Substitutions in an antibody Fv designed against a HIRAN domain-containing protein

The target was a HIRAN domain-containing protein: MKAFITITRLKFHFGSKPFGVGQKVKLVKEPDNEYDSEAIKAELPGLGCAGYVANSPHTVLGDCISAGRLYDKIGDSATVKVVYVLDNAVVCKVKIAEKEKMCGQCIE

The starting Fv, with its heavy (H:) and light (L:) chains each numbered sequentially: VH: EVQLLESGGGLVQPGGSLRLSCAASGFTFSTSELSWVRQAPGKGLELVSDIEKISELVATYYSDSVKDRFTISRDDSKNTLYLQMNSLRAEDTAVYYCTVNDDDIKPYWGQGTLVTVSS VL: DIQLTQSPSSLSASVGDRVTITCRASQSLLENGIYELHWYQQKPGKAPKLLIYRVSNLQSGVPSRFSGSGSGTDFTLTISSLQPEDFATYYCQHDDGMPATFGGGTKVEIK

Co-folded model of the target and the binder:
């Protein structure tokens, strides 16, 4: 199944310009994040962290899901693809595999 | 039952324009990702363009061969997908298929409409 | 971008033959635990018809003589006993959201 996510906090890194439609972005869980235990950072090849998956109703765009709704549906990392670039946010498409189907009945 | 019906193909001179339509029924059109795929005579399948609506945003994709000449659009009130083709070239001669993406699978295809670009 | 190379580009076979068609990707197609690698059949003058989705899942209404397998970069469509209605062109296709990529096709002809 597919979902959409919002990458935000771009201004604290490289802004929106390094992102292009069709580009792959690596999502990496950051469980030790002092701000948000559901933090998921977005990394670009060669640049490192370029933003975070939005986890607030004020930052999650439209039909996108929050970092909290994504957190338990992915492993420690996942690959997503950029589908739309805005000045202050990037929308990505993520393919979600059902964890119980992928690893049988295992939780972690 | 899903139905897709392309129309608007025909014979056109190089540099001309055509607008293709795809009338759709049997599924929730407004939440669906839709594509145009073409096939030149005796050749393989090539993605032309893709469109997906994400709330108020409209994400589009164009192959390099058609970028800046073709425009994909949708009218959700009419369950219709469009392809505006401008500055047509001989290499655009193909059967054009409308198809629906269902979770990254293309299970439904229209019959196709033939576009011939020739003097 | 990911490129798909089908092999062979064409083949001739007789009714009852076992036919194997391969699709090789330029890089692994595994993404988030999923392979979005699909197989289509196309007869002359007709639209492509989905046969196999996600490597090995048989689409509804497709005969059980069709099967798919593979992982990583290498994928196979097999027809266990070729029937007269199976003479067609077969395409593999990868979809990772944007863009979709098709293999060049394998034409299966009557000998």
């Amino acid at each position: 199944m597919k979902a959409f996510i919002t990458i935000t906090r771009l201004k604290f890194h490289f802004g929106s310009k390094p992102f292009g439609v069709g580009q792959k972005v690596k999502l990496v869980k950051e469980p030790d994040n002092e701000y948000d235990s559901e933090a998921i950072k977005a990394e670009l090849p060669g640049l490192g962290c370029a933003g975070y998956v939005a986890n607030s109703p004020h930052t999650v765009l439209g039909d996108c899901i929050s970092a909290g709704r994504l957190y338990d549906k992915i492993g420690d990392s996942a690959t997503v693809k950029v589908v739309y670039v805005l000045d202050n946010a990037v929308v990505c498409k993520v393919k979600i595999a059902e964890k119980e189907k992928m690893c049988g009945q295992c939780i972690e | 039952e899903v139905q897709l019906l392309e129309s608007g193909g025909g014979l056109v001179q190089p540099g001309g324009s055509l607008r293709l339509s795809c009338a759709a029924s049997g599924f929730t059109f407004s939440t669906s990702e839709l594509s145009w795929v073409r096939q030149a005579p005796g050749k393989g399948l090539e993605l032309v363009s893709d469109i997906e609506k994400i709330s108020e945003l409209v994400a589009t994709y164009y192959s390099d061969s058609v970028k800046d000449r073709f425009t994909i659009s949708r009218d959700d009130s009419k369950n219709t997908l469009y392809l505006q083709m401008n500055s047509l070239r001989a290499e655009d001669t193909a059967v054009y298929y409308c198809t629906v993406n269902d979770d990254d699978i293309k299970p439904y295809w229209g019959q196709g409409t033939l576009v011939t670009v020739s003097s | 971008d990911i490129q798909l190379t089908q092999s062979p580009s064409s083949l001739s076979a007789s009714v009852g033959d076992r036919v194997t068609i391969t699709c090789r990707a330029s890089q692994s197609l595994l993404e988030n635990g999923i392979y979005e690698l699909h197989w289509y059949q196309q007869k002359p003058g007709k639209a492509p018809k989905l046969l196999i989705y996600r490597v090995s899942n048989l689409q509804s209404g497709v005969p059980s003589r069709f099967s798919g397998s593979g992982s990583g970069t290498d994928f196979t469509l097999t027809i266990s006993s070729l029937q007269p209605e199976d003479f067609a062109t077969y395409y593999c296709q990868h979809d990772d959201g944007m863009p979709a990529t098709f293999g060049g096709g394998t034409k299966v002809e009557i000998k």

Both the structures and the effect of each change on binding were computed, not measured.

The first candidate had D to G at position H:103, E to K at L:36 and G to R at L:97. Its affinity was estimated to be far lower than that of the reference, initially the starting design. H:D103 and L:E36 had formed salt bridges with target K95 (unprefixed residues are the target's throughout), and L:G97 had grazed K93. No reliable pose emerged, plausibly because acids were removed and positive charges added beside lysines.

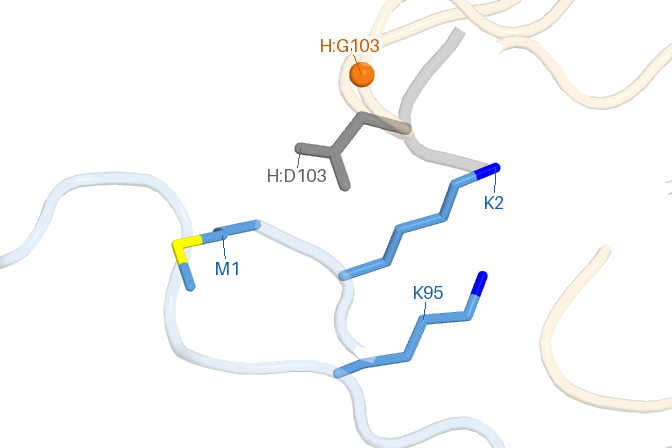
D to G at H:103 with target M1, K2 and K95, showing the old side chain in gray, the new in orange and the target's residues in blue. Each close-up shows one of several predicted models, with close polar atoms joined by dashes; the discussion ignores those that don't recur across predictions.

Next came E to D at position H:52, I to W at H:54, Q to D at L:27 and E to W at L:36. The binder was predicted to hold on much more loosely and could not be placed with confidence. H:E52 had bridged to K2 and K93, and H:I54 had rested against F4, V83 and V91. A shorter acid may not reach those lysines, and the tryptophans may have crowded the interface.

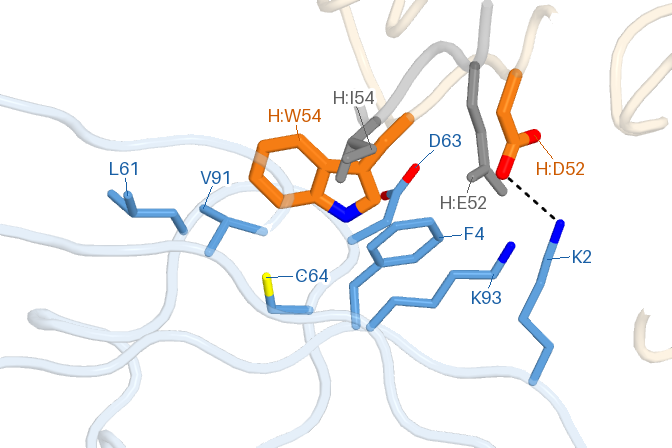
I to W at H:54 and E to D at H:52, with target K2, F4, V91 and K93.

A candidate with I to Q at position H:54, S to R at H:55, E to D at L:31 and G to A at L:33 was expected to bind far more weakly. Its position was uncertain. Glutamine seems a poor match for the hydrophobic patch under H:I54, and arginine may not fit where H:S55 lay against G62.

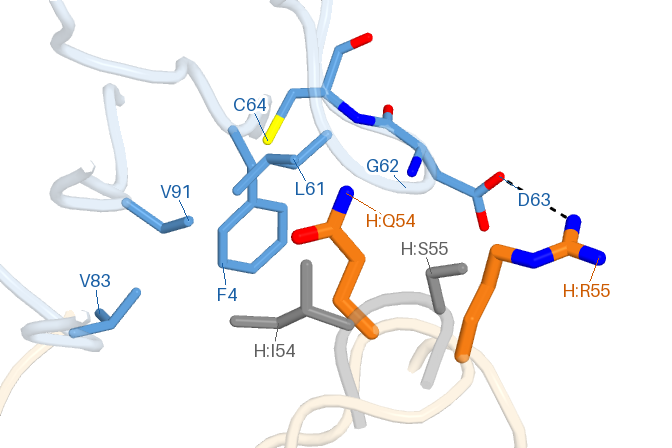
I to Q at H:54 and S to R at H:55, with target F4, G62, V83 and V91.

Introducing N to R at position L:32 and P to R at L:99 was predicted to lower binding sharply, with no dependable complex. L:N32 had touched A78 and hydrogen-bonded to the backbone of T79 and K95, whereas L:P99 only brushed K81. A long arginine probably cannot copy the short amide's geometry.

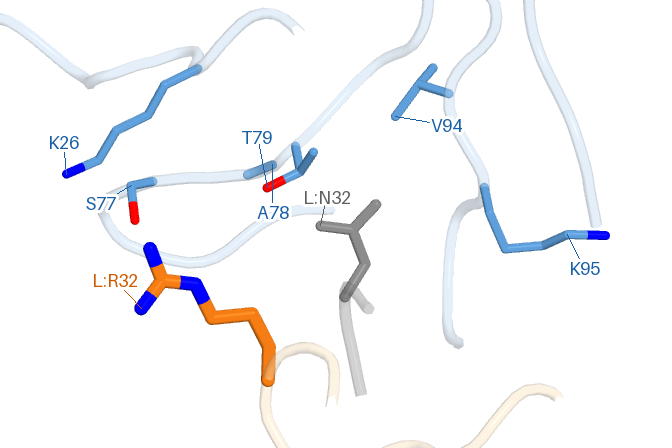
N to R at L:32, laid onto the earlier design's pose, with target A78, T79 and K95.

With V to L at position H:58, P to S at H:107 and I to L at L:34, the Fv became a tighter binder in the calculation. L:L34 kept the isoleucine's contacts with K95 and A97 but not I96. H:58 still only skimmed Y84, and H:107 stayed clear of the target. The pose shifted and H:D104 gained a salt bridge to K2, which may have helped. This became the reference.

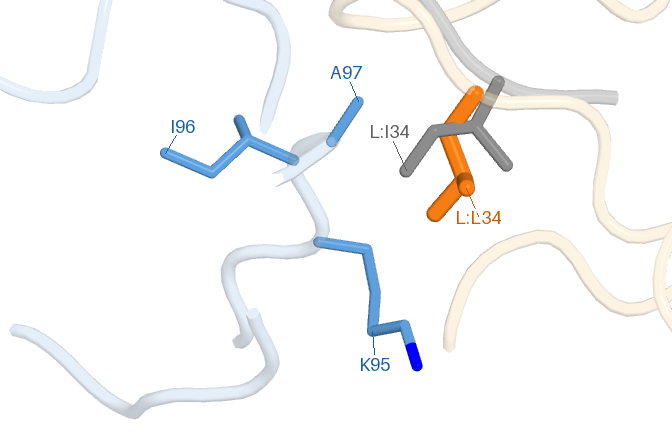
I to L at L:34, with target K95, I96 and A97.

For E to Y at position H:52, S to R at H:55 and L to V at H:57, estimated affinity was far below the reference's. No pose was convincing. Tyrosine cannot supply the salt bridges H:E52 made to K2 and K93, and arginine may again have been too large beside G62 and D63.

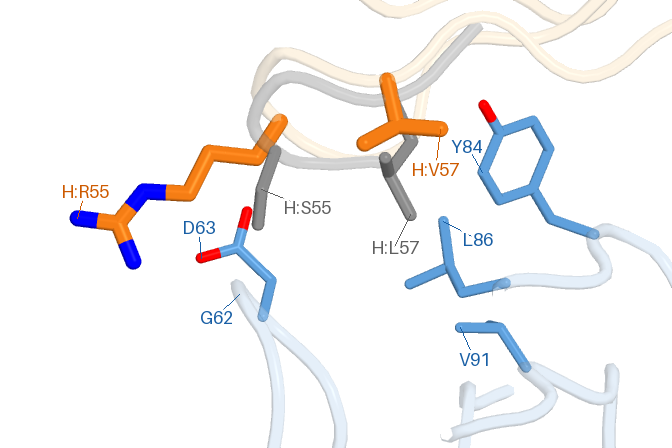
S to R at H:55 and L to V at H:57, with target G62, D63 and Y84.

After L to R at position L:34 and D to Y at L:96, the modelled grip was looser. The leucine's packing against K95 and A97 gave way to a positive charge near K95, which is probably repulsive. L:D96 had held K81 through a salt bridge and a backbone hydrogen bond, while the tyrosine merely grazed T79 in a shifted pose.

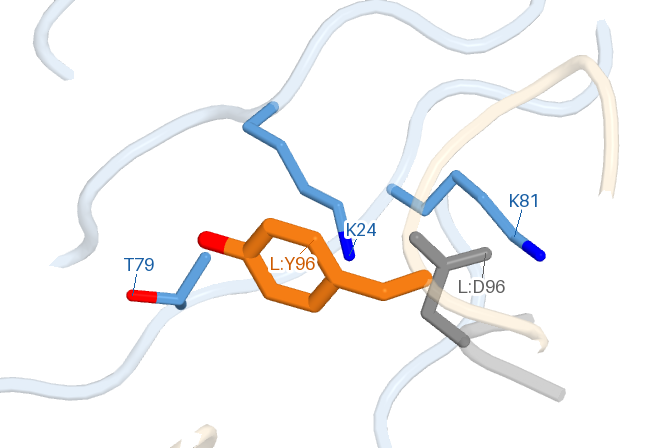
D to Y at L:96, with target K24, T79 and K81.

Another candidate had N to Y at position L:32, L to Y at L:34, E to Y at L:36 and R to Y at L:54. Much weaker binding was expected, and its placement was unresolved. The rings displaced the hydrogen-bonding L:N32 and the acid facing K95, and may have overfilled that area.

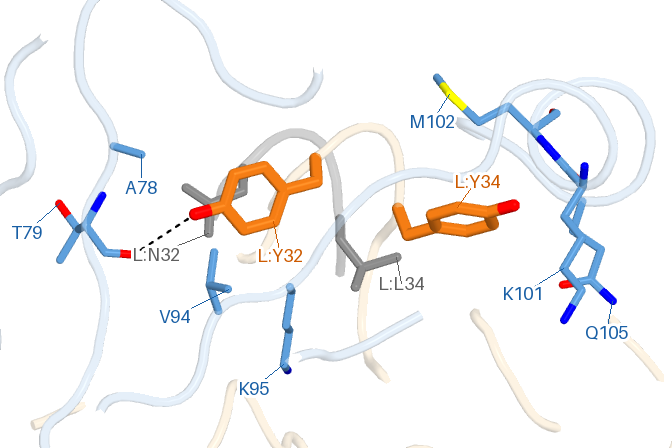
N to Y at L:32 and L to Y at L:34, with target A78, T79, V94 and K95.

Introducing D to Y at position H:104, N to G at L:32 and G to S at L:97 greatly lowered predicted binding. No trustworthy pose remained. H:D104 had paired with K2, K93 and K95, and glycine has no side chain to make the hydrogen bonds of L:N32. Either loss could have contributed.

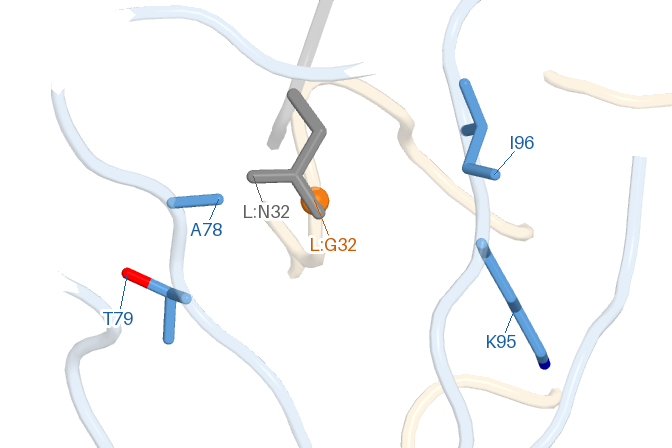
N to G at L:32, with target A78, T79, K95 and I96.

Once S to G at position H:55, E to I at L:31, G to Y at L:97 and M to I at L:98 were in, the Fv was computed to be a tighter binder. H:G55 kept the backbone hydrogen bond to D63, and L:I31 still touched T79 but gave up the salt bridge to K24. L:Y97 now lay against K24, and L:I98 met V21, G22 and K81 where methionine had met V83. Added packing may have outweighed lost salt bridges, including those from H:E33 and H:D104 to K2 and from L:D96 to K81. All these substitutions passed into the new reference.

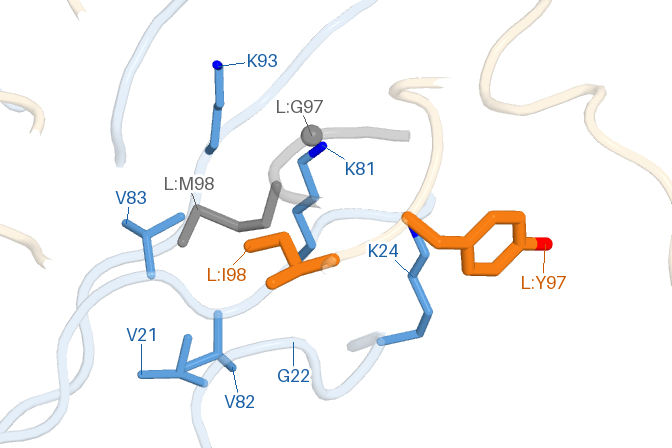
M to I at L:98 and G to Y at L:97, with target V21, G22, K24, K81 and V83.

The candidate with D to Y at position H:104, N to W at L:32 and E to T at L:36 had a much lower estimated affinity. It could not be docked reliably. Acids facing K95 were gone, and tryptophan presumably could not reproduce the asparagine's bonds to the target backbone.

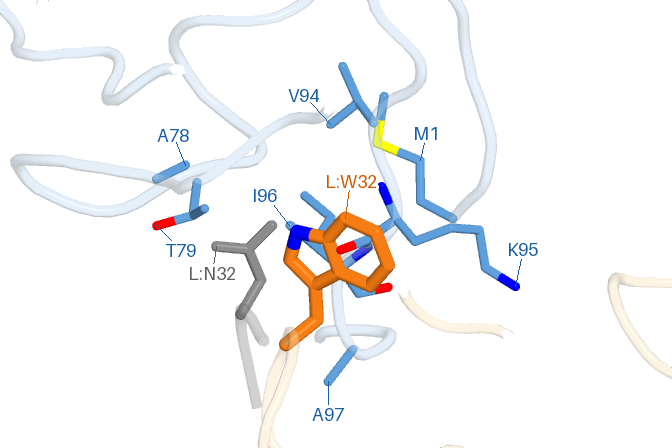
N to W at L:32, laid onto the earlier design's pose, with target T79, K95, I96 and A97.

After E to S at position H:33, L to E at H:58, D to E at H:103 and D to N at L:96, the binder was predicted to hold on less tightly. H:S33 lost the salt bridge to K93. H:E103, though still acidic, left K95 and only brushed M1 and K2, while L:N96 moved its backbone hydrogen bond from K24 to K81. A new bridge from L:D95 to K95 apparently did not compensate.

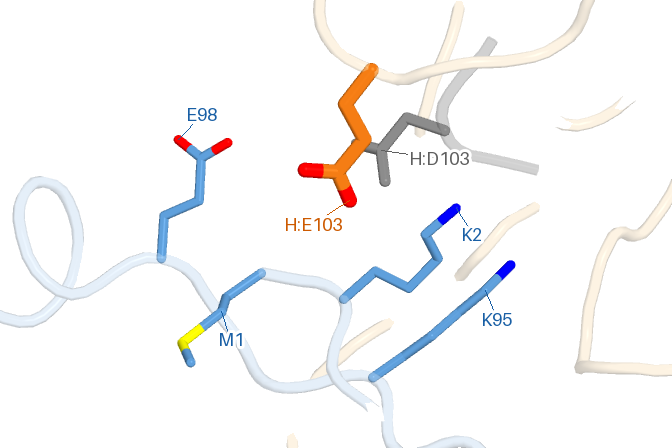
D to E at H:103, with target M1, K2 and K95.

With I to D at position L:31 and I to W at L:98, far weaker binding was expected. The isoleucines had sat against T79 and against V21, G22 and K81, respectively. Their replacements made only glancing contacts, and H:D103 let go of K95. Compact hydrophobic side chains seem to suit these spots better.

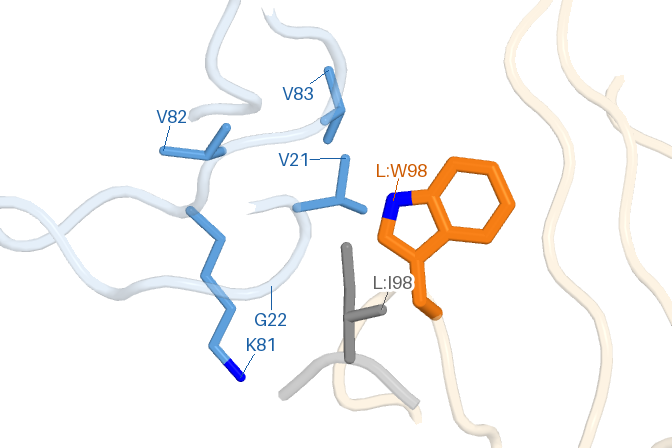
I to W at L:98, with target V21, G22, K81 and V83.

Introducing L to V at position H:57, D to Q at L:95 and D to Y at L:96 reduced computed binding steeply. H:V57 still reached Y84, but L:Q95 lost its backbone hydrogen bond to K81. In a shifted pose, L:Y96 traded a backbone bond to K24 for hydrogen bonds to the T79 and K95 backbone. The contacts do not readily explain so large a drop, though losing acids near lysines may have mattered.

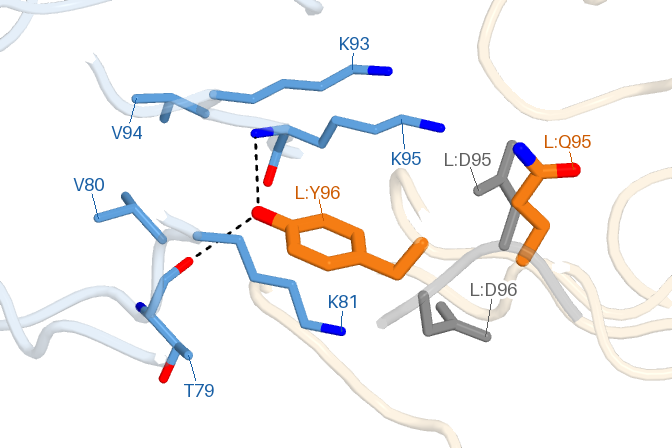
D to Y at L:96 and D to Q at L:95, with target T79, K81 and K95.

With I to T at position H:54 and D to Y at L:96, the Fv became a much weaker binder in the model. Isoleucine had covered F4, D63 and V91, but the smaller, more polar threonine reached only F4. L:Y96 bonded to T79 and K81, yet the pose moved, L:I31 left T79 and L:I98 left V21. The tyrosine may have gained contacts at its neighbors' expense.

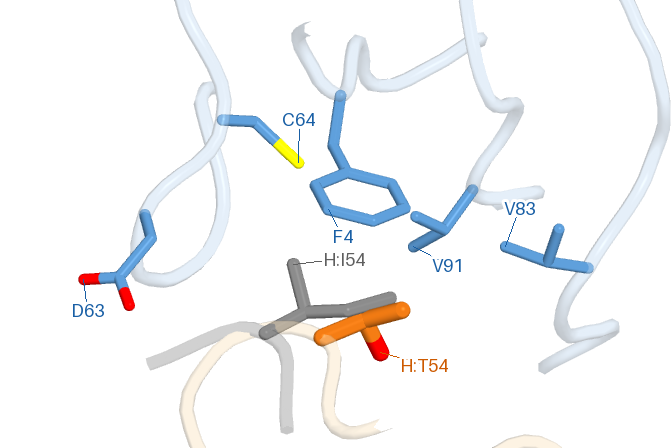
I to T at H:54, with target F4, D63 and V91.

For L to F at position H:57, D to N at H:103, D to L at H:104 and I to Q at L:98, affinity was estimated to be lower. H:F57 extended the contact with Y84 to L61, L86 and V91. However, the heavy-chain replacements at H:103 and H:104 gave up salt bridges to K93 and K95, and L:Q98 hardly reached K81. Those losses could have masked any benefit from the ring.

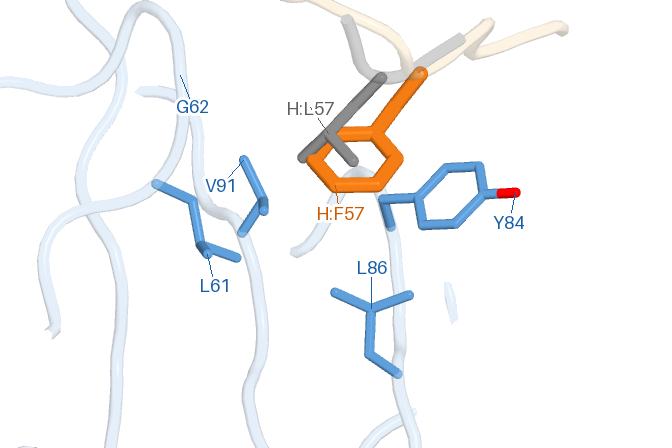
L to F at H:57, with target L61, Y84, L86 and V91.

After I to G at position H:105 and P to K at L:99, the binder was predicted to hold on more tightly. Neither position had steady target contact before or after, so the effect was probably indirect, perhaps through loop flexibility. The pose shifted, H:D103 switched its salt bridge from K95 to K2, H:D104 released K93, and L:E36 added packing against K95. This became the reference.

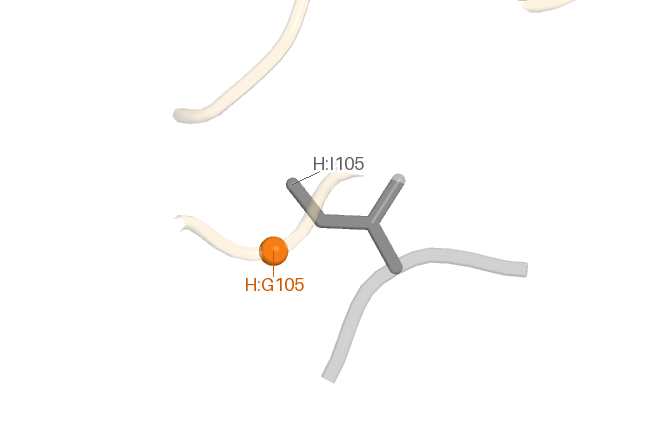
I to G at H:105, with no target residue near enough to be drawn.

A candidate with L to F at position H:58, I to Q at L:31 and E to Y at L:36 was expected to bind more weakly. H:F58 skimmed Y84 as leucine had, but L:Q31 lost T79. L:Y36 still lay against K95 without the salt bridge, suggesting that contact alone did not replace charge pairing.

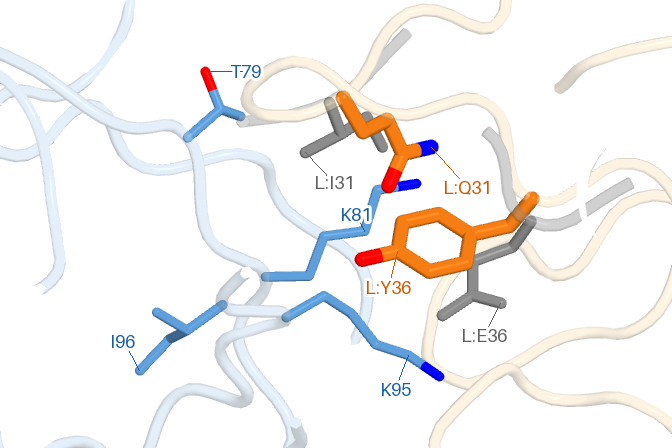
E to Y at L:36 and I to Q at L:31, with target T79 and K95.

The best design overall was therefore the reference that gained H:G105 and L:K99, with a confidently modelled interface and far stronger predicted binding than the start: VH: EVQLLESGGGLVQPGGSLRLSCAASGFTFSTSELSWVRQAPGKGLELVSDIEKIGELLATYYSDSVKDRFTISRDDSKNTLYLQMNSLRAEDTAVYYCTVNDDDGKSYWGQGTLVTVSS VL: DIQLTQSPSSLSASVGDRVTITCRASQSLLINGLYELHWYQQKPGKAPKLLIYRVSNLQSGVPSRFSGSGSGTDFTLTISSLQPEDFATYYCQHDDYIKATFGGGTKVEIK

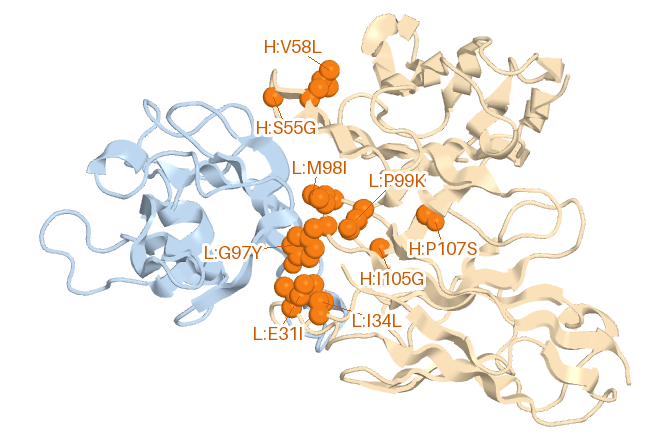
The final complex, with the target pale blue, the binder pale orange and side chains that differ from the start as orange spheres.

The predictions favored acids facing this target's lysines: H:E33 at K93, H:E52 at K2 and K93, H:D103 at K2, L:E36 and L:D95 at K95, and L:D96 at K81. They also favored a short amide at L:32 to bond with the T79 and K95 backbone, and a small residue at H:55 beside D63.

Around these, they favored aliphatic side chains, with H:I54 on F4 and V91, H:L57 on Y84, L:I31 on T79, L:L34 along K95 to A97, and L:I98 on V21, G22 and V83. An aromatic suited L:97, where tyrosine ended up against K81 and K93 to K95.

They disfavored replacing L:N32 or L:E36, positive charge at L:34 or L:36, arginine at H:55, tyrosine at L:96, and polar or oversized residues at H:54 and L:98. Since substitutions always came in groups, each of these preferences is an inference.